The target is holo-[acyl-carrier-protein] synthase from Betaproteobacteria, an enzyme that attaches the phosphopantetheine arm to acyl carrier protein.

Target sequence: MIVGIGVDVIAVARIERVWWRSGQRFARHILSDEELAQFLGQNNPARWLAKRWAAKEAFAKAVGTGMRAPLKWHAITVGHDAHGRPVLGFSPMVRAWLHRRGVAECHLSITDERELACAFVVLEAGEEPVHVA

The site is a largely helical surface that mixes exposed hydrophobic side chains with charged and polar ones. The binder is a nanobody, numbered sequentially along its chain rather than by an antibody convention.

Starting design: QVQLQESGGGLVQPGGSLTLSCAASGYTDDLDIMGWFRQAPGKENEGVAAILLDDGYTTYADSVKGRFTISRDNAKDTVYLRMNSLKPEDTAIYYCASMYMHEEYFKARQYWGQGTQVTVSS

Structure prediction before any mutation:
Amino acid sequence: MIVGIGVDVIAVARIERVWWRSGQRFARHILSDEELAQFLGQNNPARWLAKRWAAKEAFAKAVGTGMRAPLKWHAITVGHDAHGRPVLGFSPMVRAWLHRRGVAECHLSITDERELACAFVVLEAGEEPVHVA
Amino acid sequence: QVQLQESGGGLVQPGGSLTLSCAASGYTDDLDIMGWFRQAPGKENEGVAAILLDDGYTTYADSVKGRFTISRDNAKDTVYLRMNSLKPEDTAIYYCASMYMHEEYFKARQYWGQGTQVTVSS
């Protein structure tokens, strides 16, 4: 059962402007430690950051709480599976929090054009009963 | 304009330790990030550790957290990777990398070393 959907679109130029003002502090704020370790190798860092921004914002919209505790930008990781597909990862605290909210699976799709990044998130409940109250 | 030279690779037994060095030369004043990548045969290049040169913040891939430590010597433009508790899966060519970002245009320039082989074998 789908329990949440979120989408976000962001202009790469907006990420570029934030980088000019904040530099490494912006990347450190948005990226998990795992992502920051990979960031150095990115040929197009603005596009790479924009995709992660869009993914995390889409996730926050799908959950419906926004980026409020326990959700923080750097507690969410955008990784890839063995087939190169983007996947969401979470800190242990956020993972436990999602479980308590009945979220069993998170699905992520990311696309980008020259000037835009777009991400789409779907949250699914498990086969376990969901409280109707 | 920036040249990176790695050293310290070699053959080590599982559980052992190595320290890699990366000396940067050329126009190094503008570098924003330095770090280490590795590539095992037939596998994708993987970020291992990075240090932000602005404030010294360090970050690690999950696969090496608690075992590897990145550090720097600003006076020598040198970055180190201390690797403890080495495992066979740590076998790879390790590359030093750096990134310079133009503040006005958000364009990255990356510099890579030639790599140093680390082999962890029984």
């Amino acid at each position: 059962m789908i329990v949440g959907i979120g989408v976000d679109v962001i202009a790469v130029a907006r990420i570029e402007r934030v980088w000019w003002r904040s530099g490494q502090r912006f990347a450190r704020h948005i990226l998990s430690d795992e992502e920051l370790a990979q960031f150095l190798g990115q040929n197009n860092p603005a596009r790479w950051l924009a995709k992660r921004w869009a993914a995390k914002e889409a996730f926050a919209k799908a959950v419906g709480t926004g980026m409020r505790a326990p959700l923080k930008w750097h507690a969410i990781t955008v990784g890839h599976d063995a087939h190169g597909r983007p996947v969401l990862g979470f800190s242990p605290m956020v993972r436990a929090w999602l479980h308590r909210r009945g979220v069993a699976e998170c699905h992520l799709s990311i696309t980008d054009e020259r000037e835009l990044a777009c991400a789409f998130v779907v949250l699914e409940a498990g086969e376990e009963p969901v409280h109707v109250a | 304009q920036v040249q990176l030279q790695e050293s310290g690779g070699g053959l080590v037994q599982p559980g052992g330790s190595l320290t890699l060095s990366c000396a940067a030369s050329g126009y190094t004043d503008d570098l924003d990030i330095m770090g280490w990548f590795r590539q095992a045969p037939g596998k994708e290049n993987e970020g291992v550790a990075a240090i932000l040169l602005d404030d010294g913040y360090t970050t690690y891939a999950d696969s090496v957290k608690g075992r590897f430590t990145i550090s720097r010597d600003n006076a020598k433009d040198t970055v180190y990777l201390r690797m403890n508790s080495l495992k066979p899966e740590d076998t790879a060519i390790y590359y030093c990398a750096s990134m310079y970002m133009h503040e006005e245009y958000f364009k990255a320039r990356q510099y890579w070393g030639q790599g140093t082989q680390v082999t962890v074998s029984s």

All structures and binding outcomes here are computational estimates, and none has been measured. Each step mutates the incumbent, the best design so far, and is compared with it.

What happens with G35Y in CDR1 and E104H in CDR3?

Result: The pair scores far below the incumbent. Binder G35 originally only grazes target L40, as E104 does target W20. The variant has no reliable pose, so crowding by tyrosine is only a possibility.

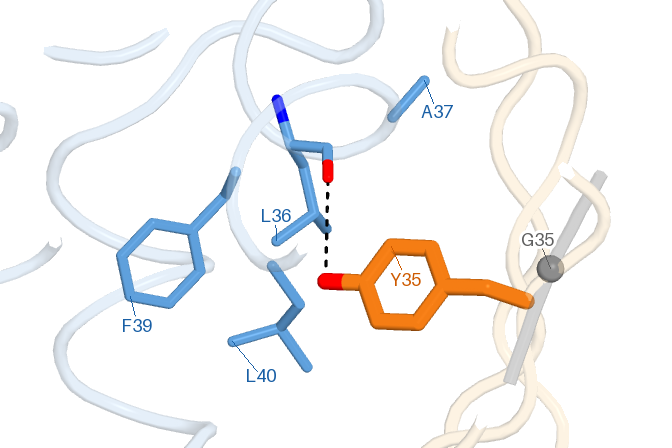
G35Y near target L36, A37, F39 and L40, with the old side chain gray, the new one orange and target residues blue. Throughout, dashed lines are the polar contacts of just the one model drawn; the text follows the consensus of the predictions, so the two can differ.

How do M101F and Q110F, both in CDR3, fare?

Result: The calculation strongly disfavors them, and yields no trustworthy complex. M101 lies against target W19 and P45, while Q110 hydrogen-bonds to the backbone of target L40 and Q42. A phenylalanine side chain cannot make such bonds, which may contribute.

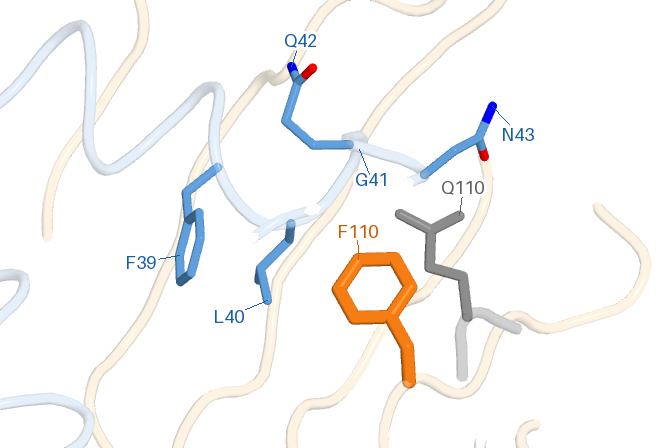
Q110F with target F39, L40, G41, Q42 and N43.

What about G35Q in CDR1 with Y57R in CDR2?

Result: This step is predicted to be very damaging, with the pose left uncertain. Y57 rests on target R28 and L36 and hydrogen-bonds to target D33. Arginine might pair with D33 but could repel R28, and position 35 also grows.

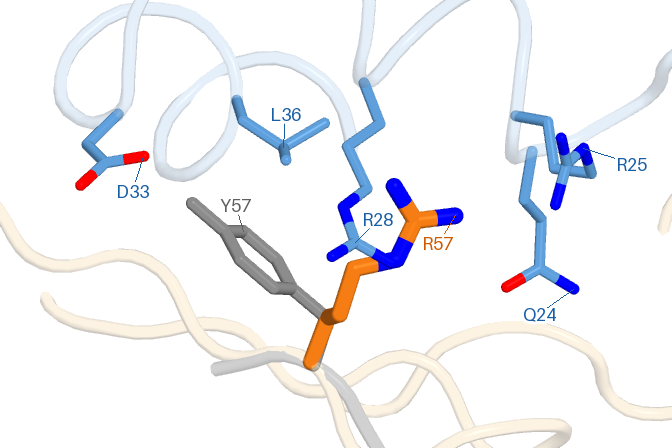
Y57R, laid onto the earlier design's pose, with target Q24, R25, R28, D33 and L36.

Suppose CDR2 takes D54T and Y57D?

Result: The variant is predicted to bind far worse and cannot be placed confidently. D54 only brushes target Q24, so Y57 seems the larger loss: aspartate gives up the ring and could bring negative charge near target D33.

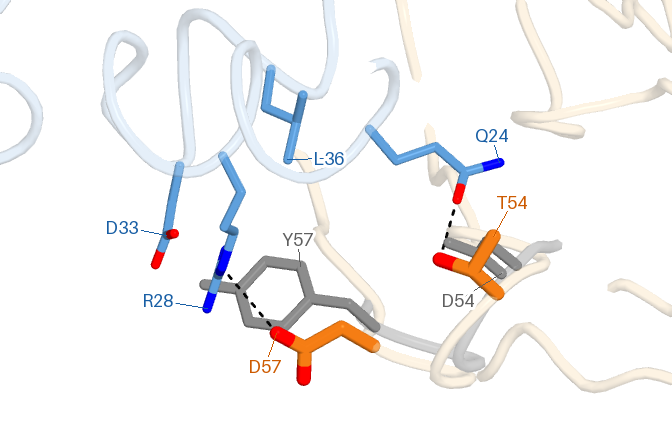
Y57D and D54T with target Q24, R28, D33 and L36.

What do Y100F and F106R do in CDR3?

Result: They score above the incumbent, and both are carried forward. Position 100 has no persistent target contact before or after. F106 touches target E16 and W20, whereas R106 keeps only W20, where an arginine could stack against the indole ring. Elsewhere, binder I33 gains target Q24 and M99 gains target W19, while F37 and A108 lose packing. Neither mutation can be credited alone.

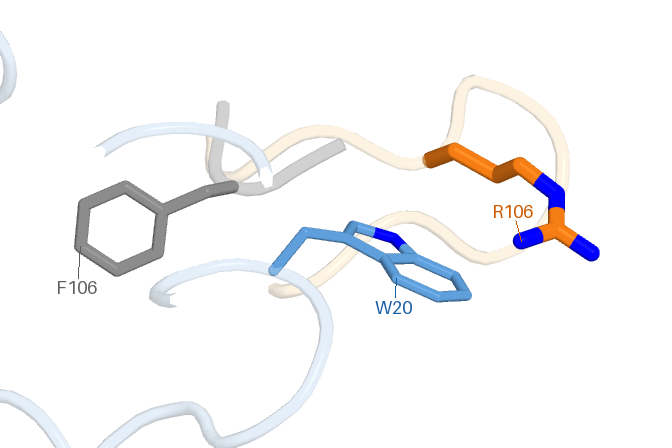
F106R with target W20, the old binder laid onto the new pose.

How does CDR3 respond to M101R and Q110R?

Result: The calculation favors the pair, and this variant becomes the incumbent. M101 packs against target W19, W20 and G23; R101 gives up W19 but adds hydrogen bonds to the backbone of W20 and R21. R110 retains glutamine's bonds to the backbone of target L40 and Q42, trades packing on P45 for packing on those residues, and bonds to N43. Arginine's reach and hydrogen-bond donors plausibly suit these exposed carbonyls.

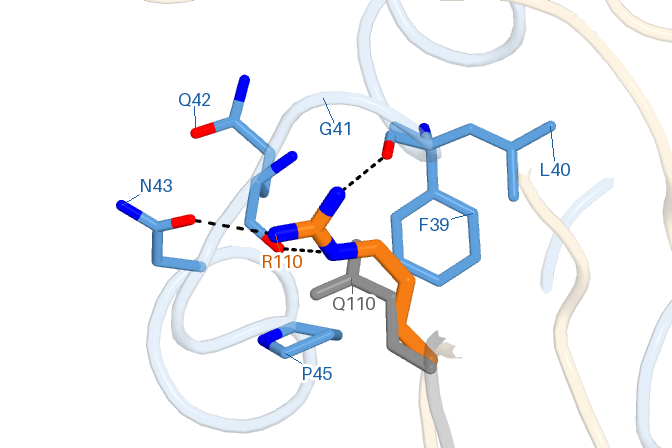
Q110R with target F39, L40, G41, Q42, N43 and P45.

What follows from S98E and R101Y in CDR3?

Result: Predicted binding is worse. Position 98 barely reaches target L40 either way. Y101 lies against target W19 and W20 but loses arginine's backbone bonds, and binder R106 loses W20. Ring packing may be a poor substitute, though the added glutamate could also matter.

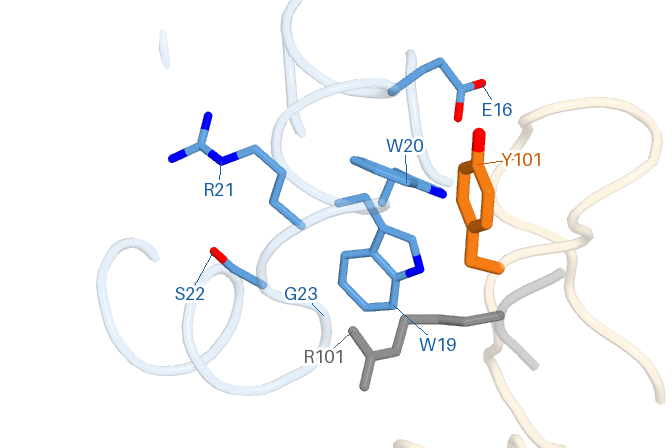
R101Y with target E16, W19, W20, R21, S22 and G23.

And R101G with R110P, again in CDR3?

Result: This variant falls far below the incumbent. G101 makes no lasting contact, and P110 touches target G41 and Q42 without hydrogen bonding. Losing the polar contacts of both arginines is the likely cost.

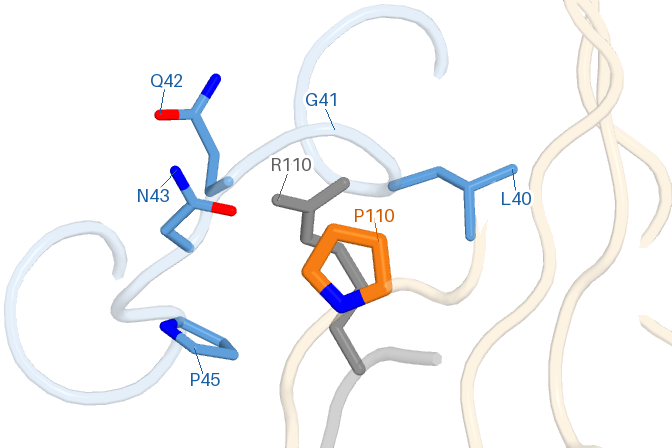
R110P with target L40, G41, Q42, N43 and P45.

Where do D32Y in CDR1 and R110V in CDR3 lead?

Result: They are predicted to be severely damaging. Y32 adds packing on target W19 but keeps only its own backbone's bond to target Q24. V110 merely touches target G41, losing the bonds to L40, Q42 and N43. Both changes shed hydrogen bonds, and either could be responsible.

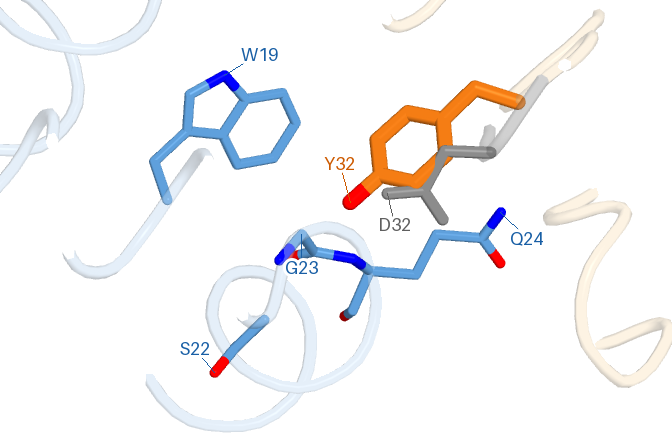
D32Y with target W19, S22, G23 and Q24.

What if R101Y is paired with R106H in CDR3?

Result: The combination is heavily disfavored by the calculation. Y101 sits on target E16 and W20, again without the backbone bonds, and H106 leaves W20 and scarcely meets E16. The drop exceeds that of the earlier tyrosine variant, hinting that R106 matters, although that comparison also differs at position 98.

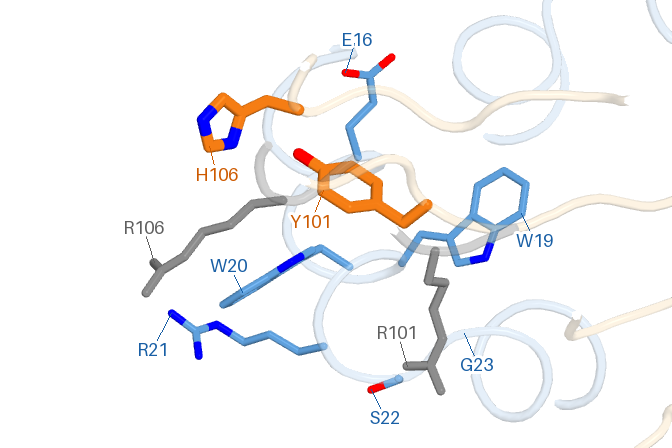
R101Y and R106H with target E16, W19, W20, R21, S22 and G23.

How about Y57Q in CDR2 with the CDR3 reversion R106F?

Result: The design is predicted to bind much worse. Q57 hydrogen-bonds to target R28 but loses tyrosine's packing and its bond to D33. F106 leaves target W20 for a broad patch of E16, W19, F39, P45, A46 and L49. More contacts at one position do not guarantee a better design.

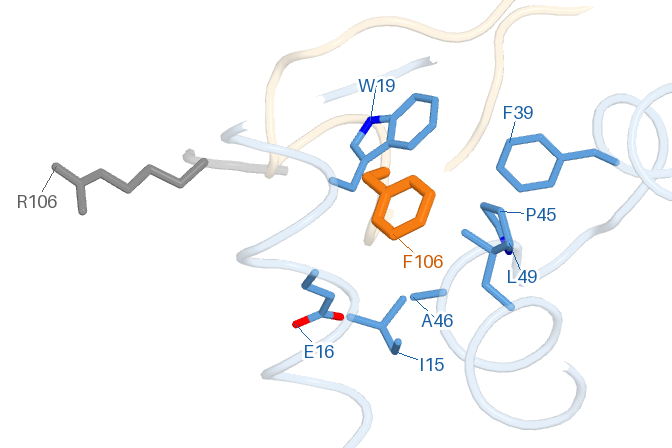
R106F with target I15, E16, W19, F39, P45, A46 and L49, the old binder laid onto the new pose.

What comes of I33W in CDR1 and R110Y in CDR3?

Result: The pair scores far lower, with no dependable pose. I33 nestles against target Q24, F39 and L40, where tryptophan may be too large. Tyrosine is also unlikely to reproduce R110's bonding.

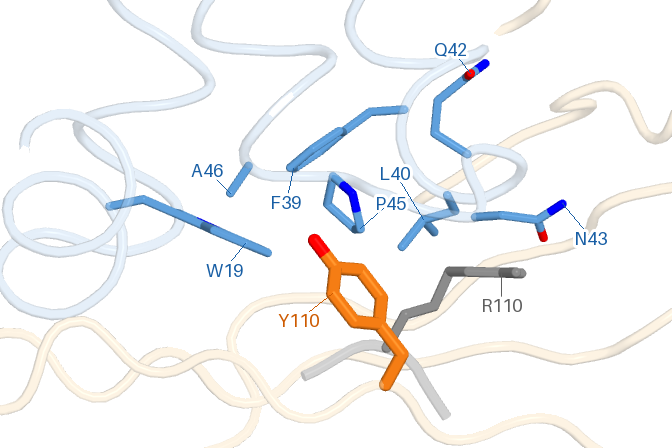
R110Y, laid onto the earlier design's pose, with target W19, F39, L40, Q42, N43, P45 and A46.

What is the effect of G35R in CDR1 and A97S in CDR3?

Result: The predicted damage is large, and no convincing complex emerges. G35 skims target L40 and A97 packs against it. Added bulk and polarity may both be unwelcome beside this leucine.

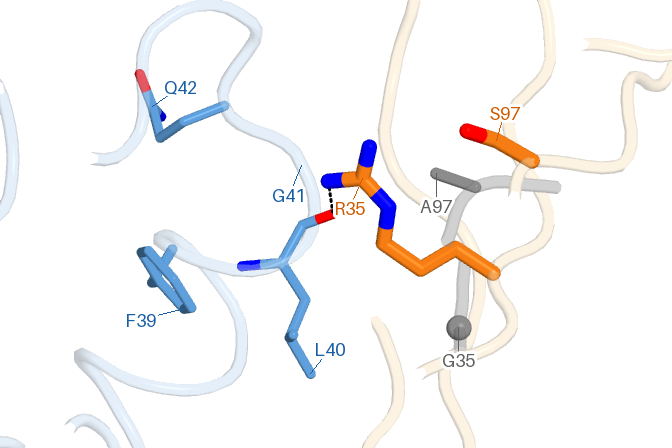
G35R and A97S with target F39, L40, G41 and Q42.

What do we get from G35S in CDR1 and D54E in CDR2?

Result: The calculation strongly disfavors this step. S35, like glycine, hardly touches target L40. E54 keeps aspartate's contacts with target Q24 and adds a salt bridge to R25, while framework N45 loses target G41 and D62 loses its bond to target E34. The local contacts do not explain the drop, though even serine might disturb the fit at position 35.

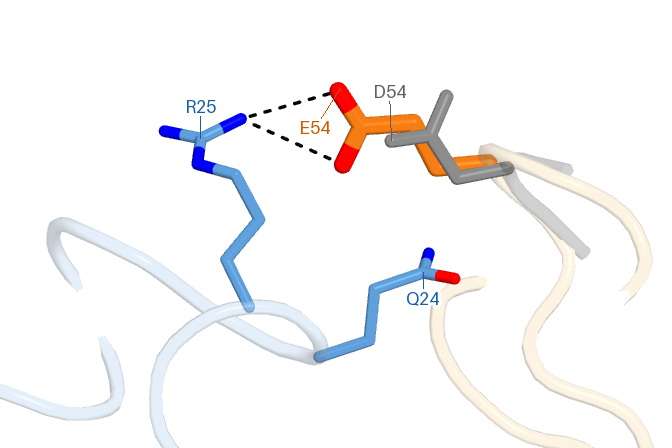
D54E with target Q24 and R25.

How do D32E in CDR1 and A108P in CDR3 compare?

Result: They are predicted to be advantageous, and both enter the incumbent. E32 preserves aspartate's hydrogen bonds to target Q24 while exchanging contact with G23 for W19. P108 extends alanine's packing on target W19 to P45 and A46, and may stiffen the loop. Binder F100 and R101 also gain W19, so a closer fit around this tryptophan may explain the pair's benefit.

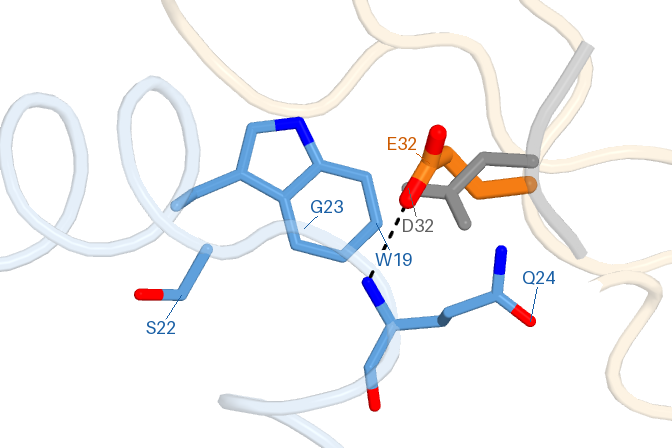
D32E with target W19, S22, G23 and Q24.

What about T59L in CDR2 with S98W in CDR3?

Result: The variant scores far below the incumbent. L59 still packs on target D33 and L36, and now A37, but loses threonine's bond to the A37 backbone. W98 makes little contact with target L40 despite its size, and might distort the loop. Framework N45 again loses target G41.

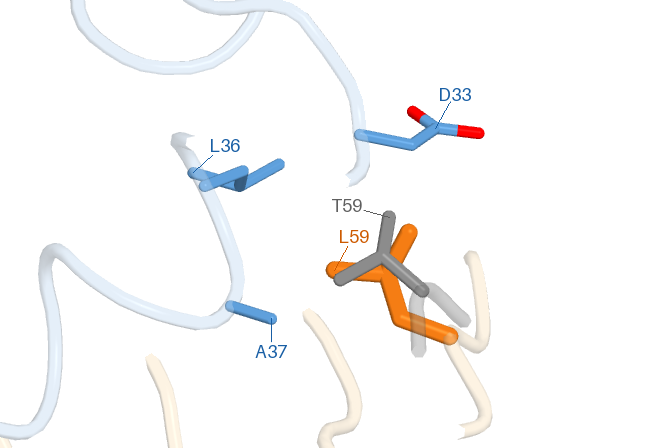
T59L with target D33, L36 and A37.

The best design overall carries D32E, Y100F, M101R, F106R, A108P and Q110R. It scores far above the start, with a confidently predicted interface.

Final design: QVQLQESGGGLVQPGGSLTLSCAASGYTDDLEIMGWFRQAPGKENEGVAAILLDDGYTTYADSVKGRFTISRDNAKDTVYLRMNSLKPEDTAIYYCASMFRHEEYRKPRRYWGQGTQVTVSS

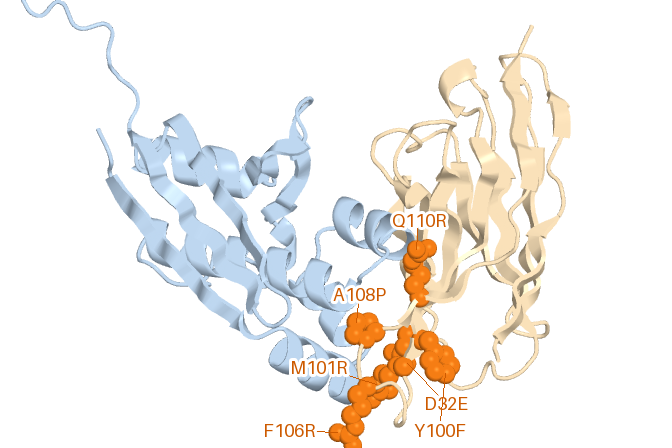
The final complex, with the target pale blue, the binder pale orange and side chains that differ from the start as orange spheres.

What does this target want? Since mutations came in pairs, individual preferences remain inferences. The predictions favor a hydrophobic center, with binder I33, A97 and M99 against target L40 and P108 against target W19, P45 and A46. Around it they favor long hydrogen-bond donors: R101 for the backbone of target W20 and R21, and R110 for target L40, Q42 and N43, with R106 resting on W20. On the other flank they favor binder E32 bonding to target Q24, Y57 spanning target R28, D33 and L36, and T59 bonding to the A37 backbone. The untested D55 supplies a salt bridge to target R28.

The calculation disfavors every variant that enlarges G35 or S98, replaces Y57, or puts an aromatic ring at 101 or 110. Extra packing or a new salt bridge is not predicted to rescue a design that gives up established hydrogen bonds.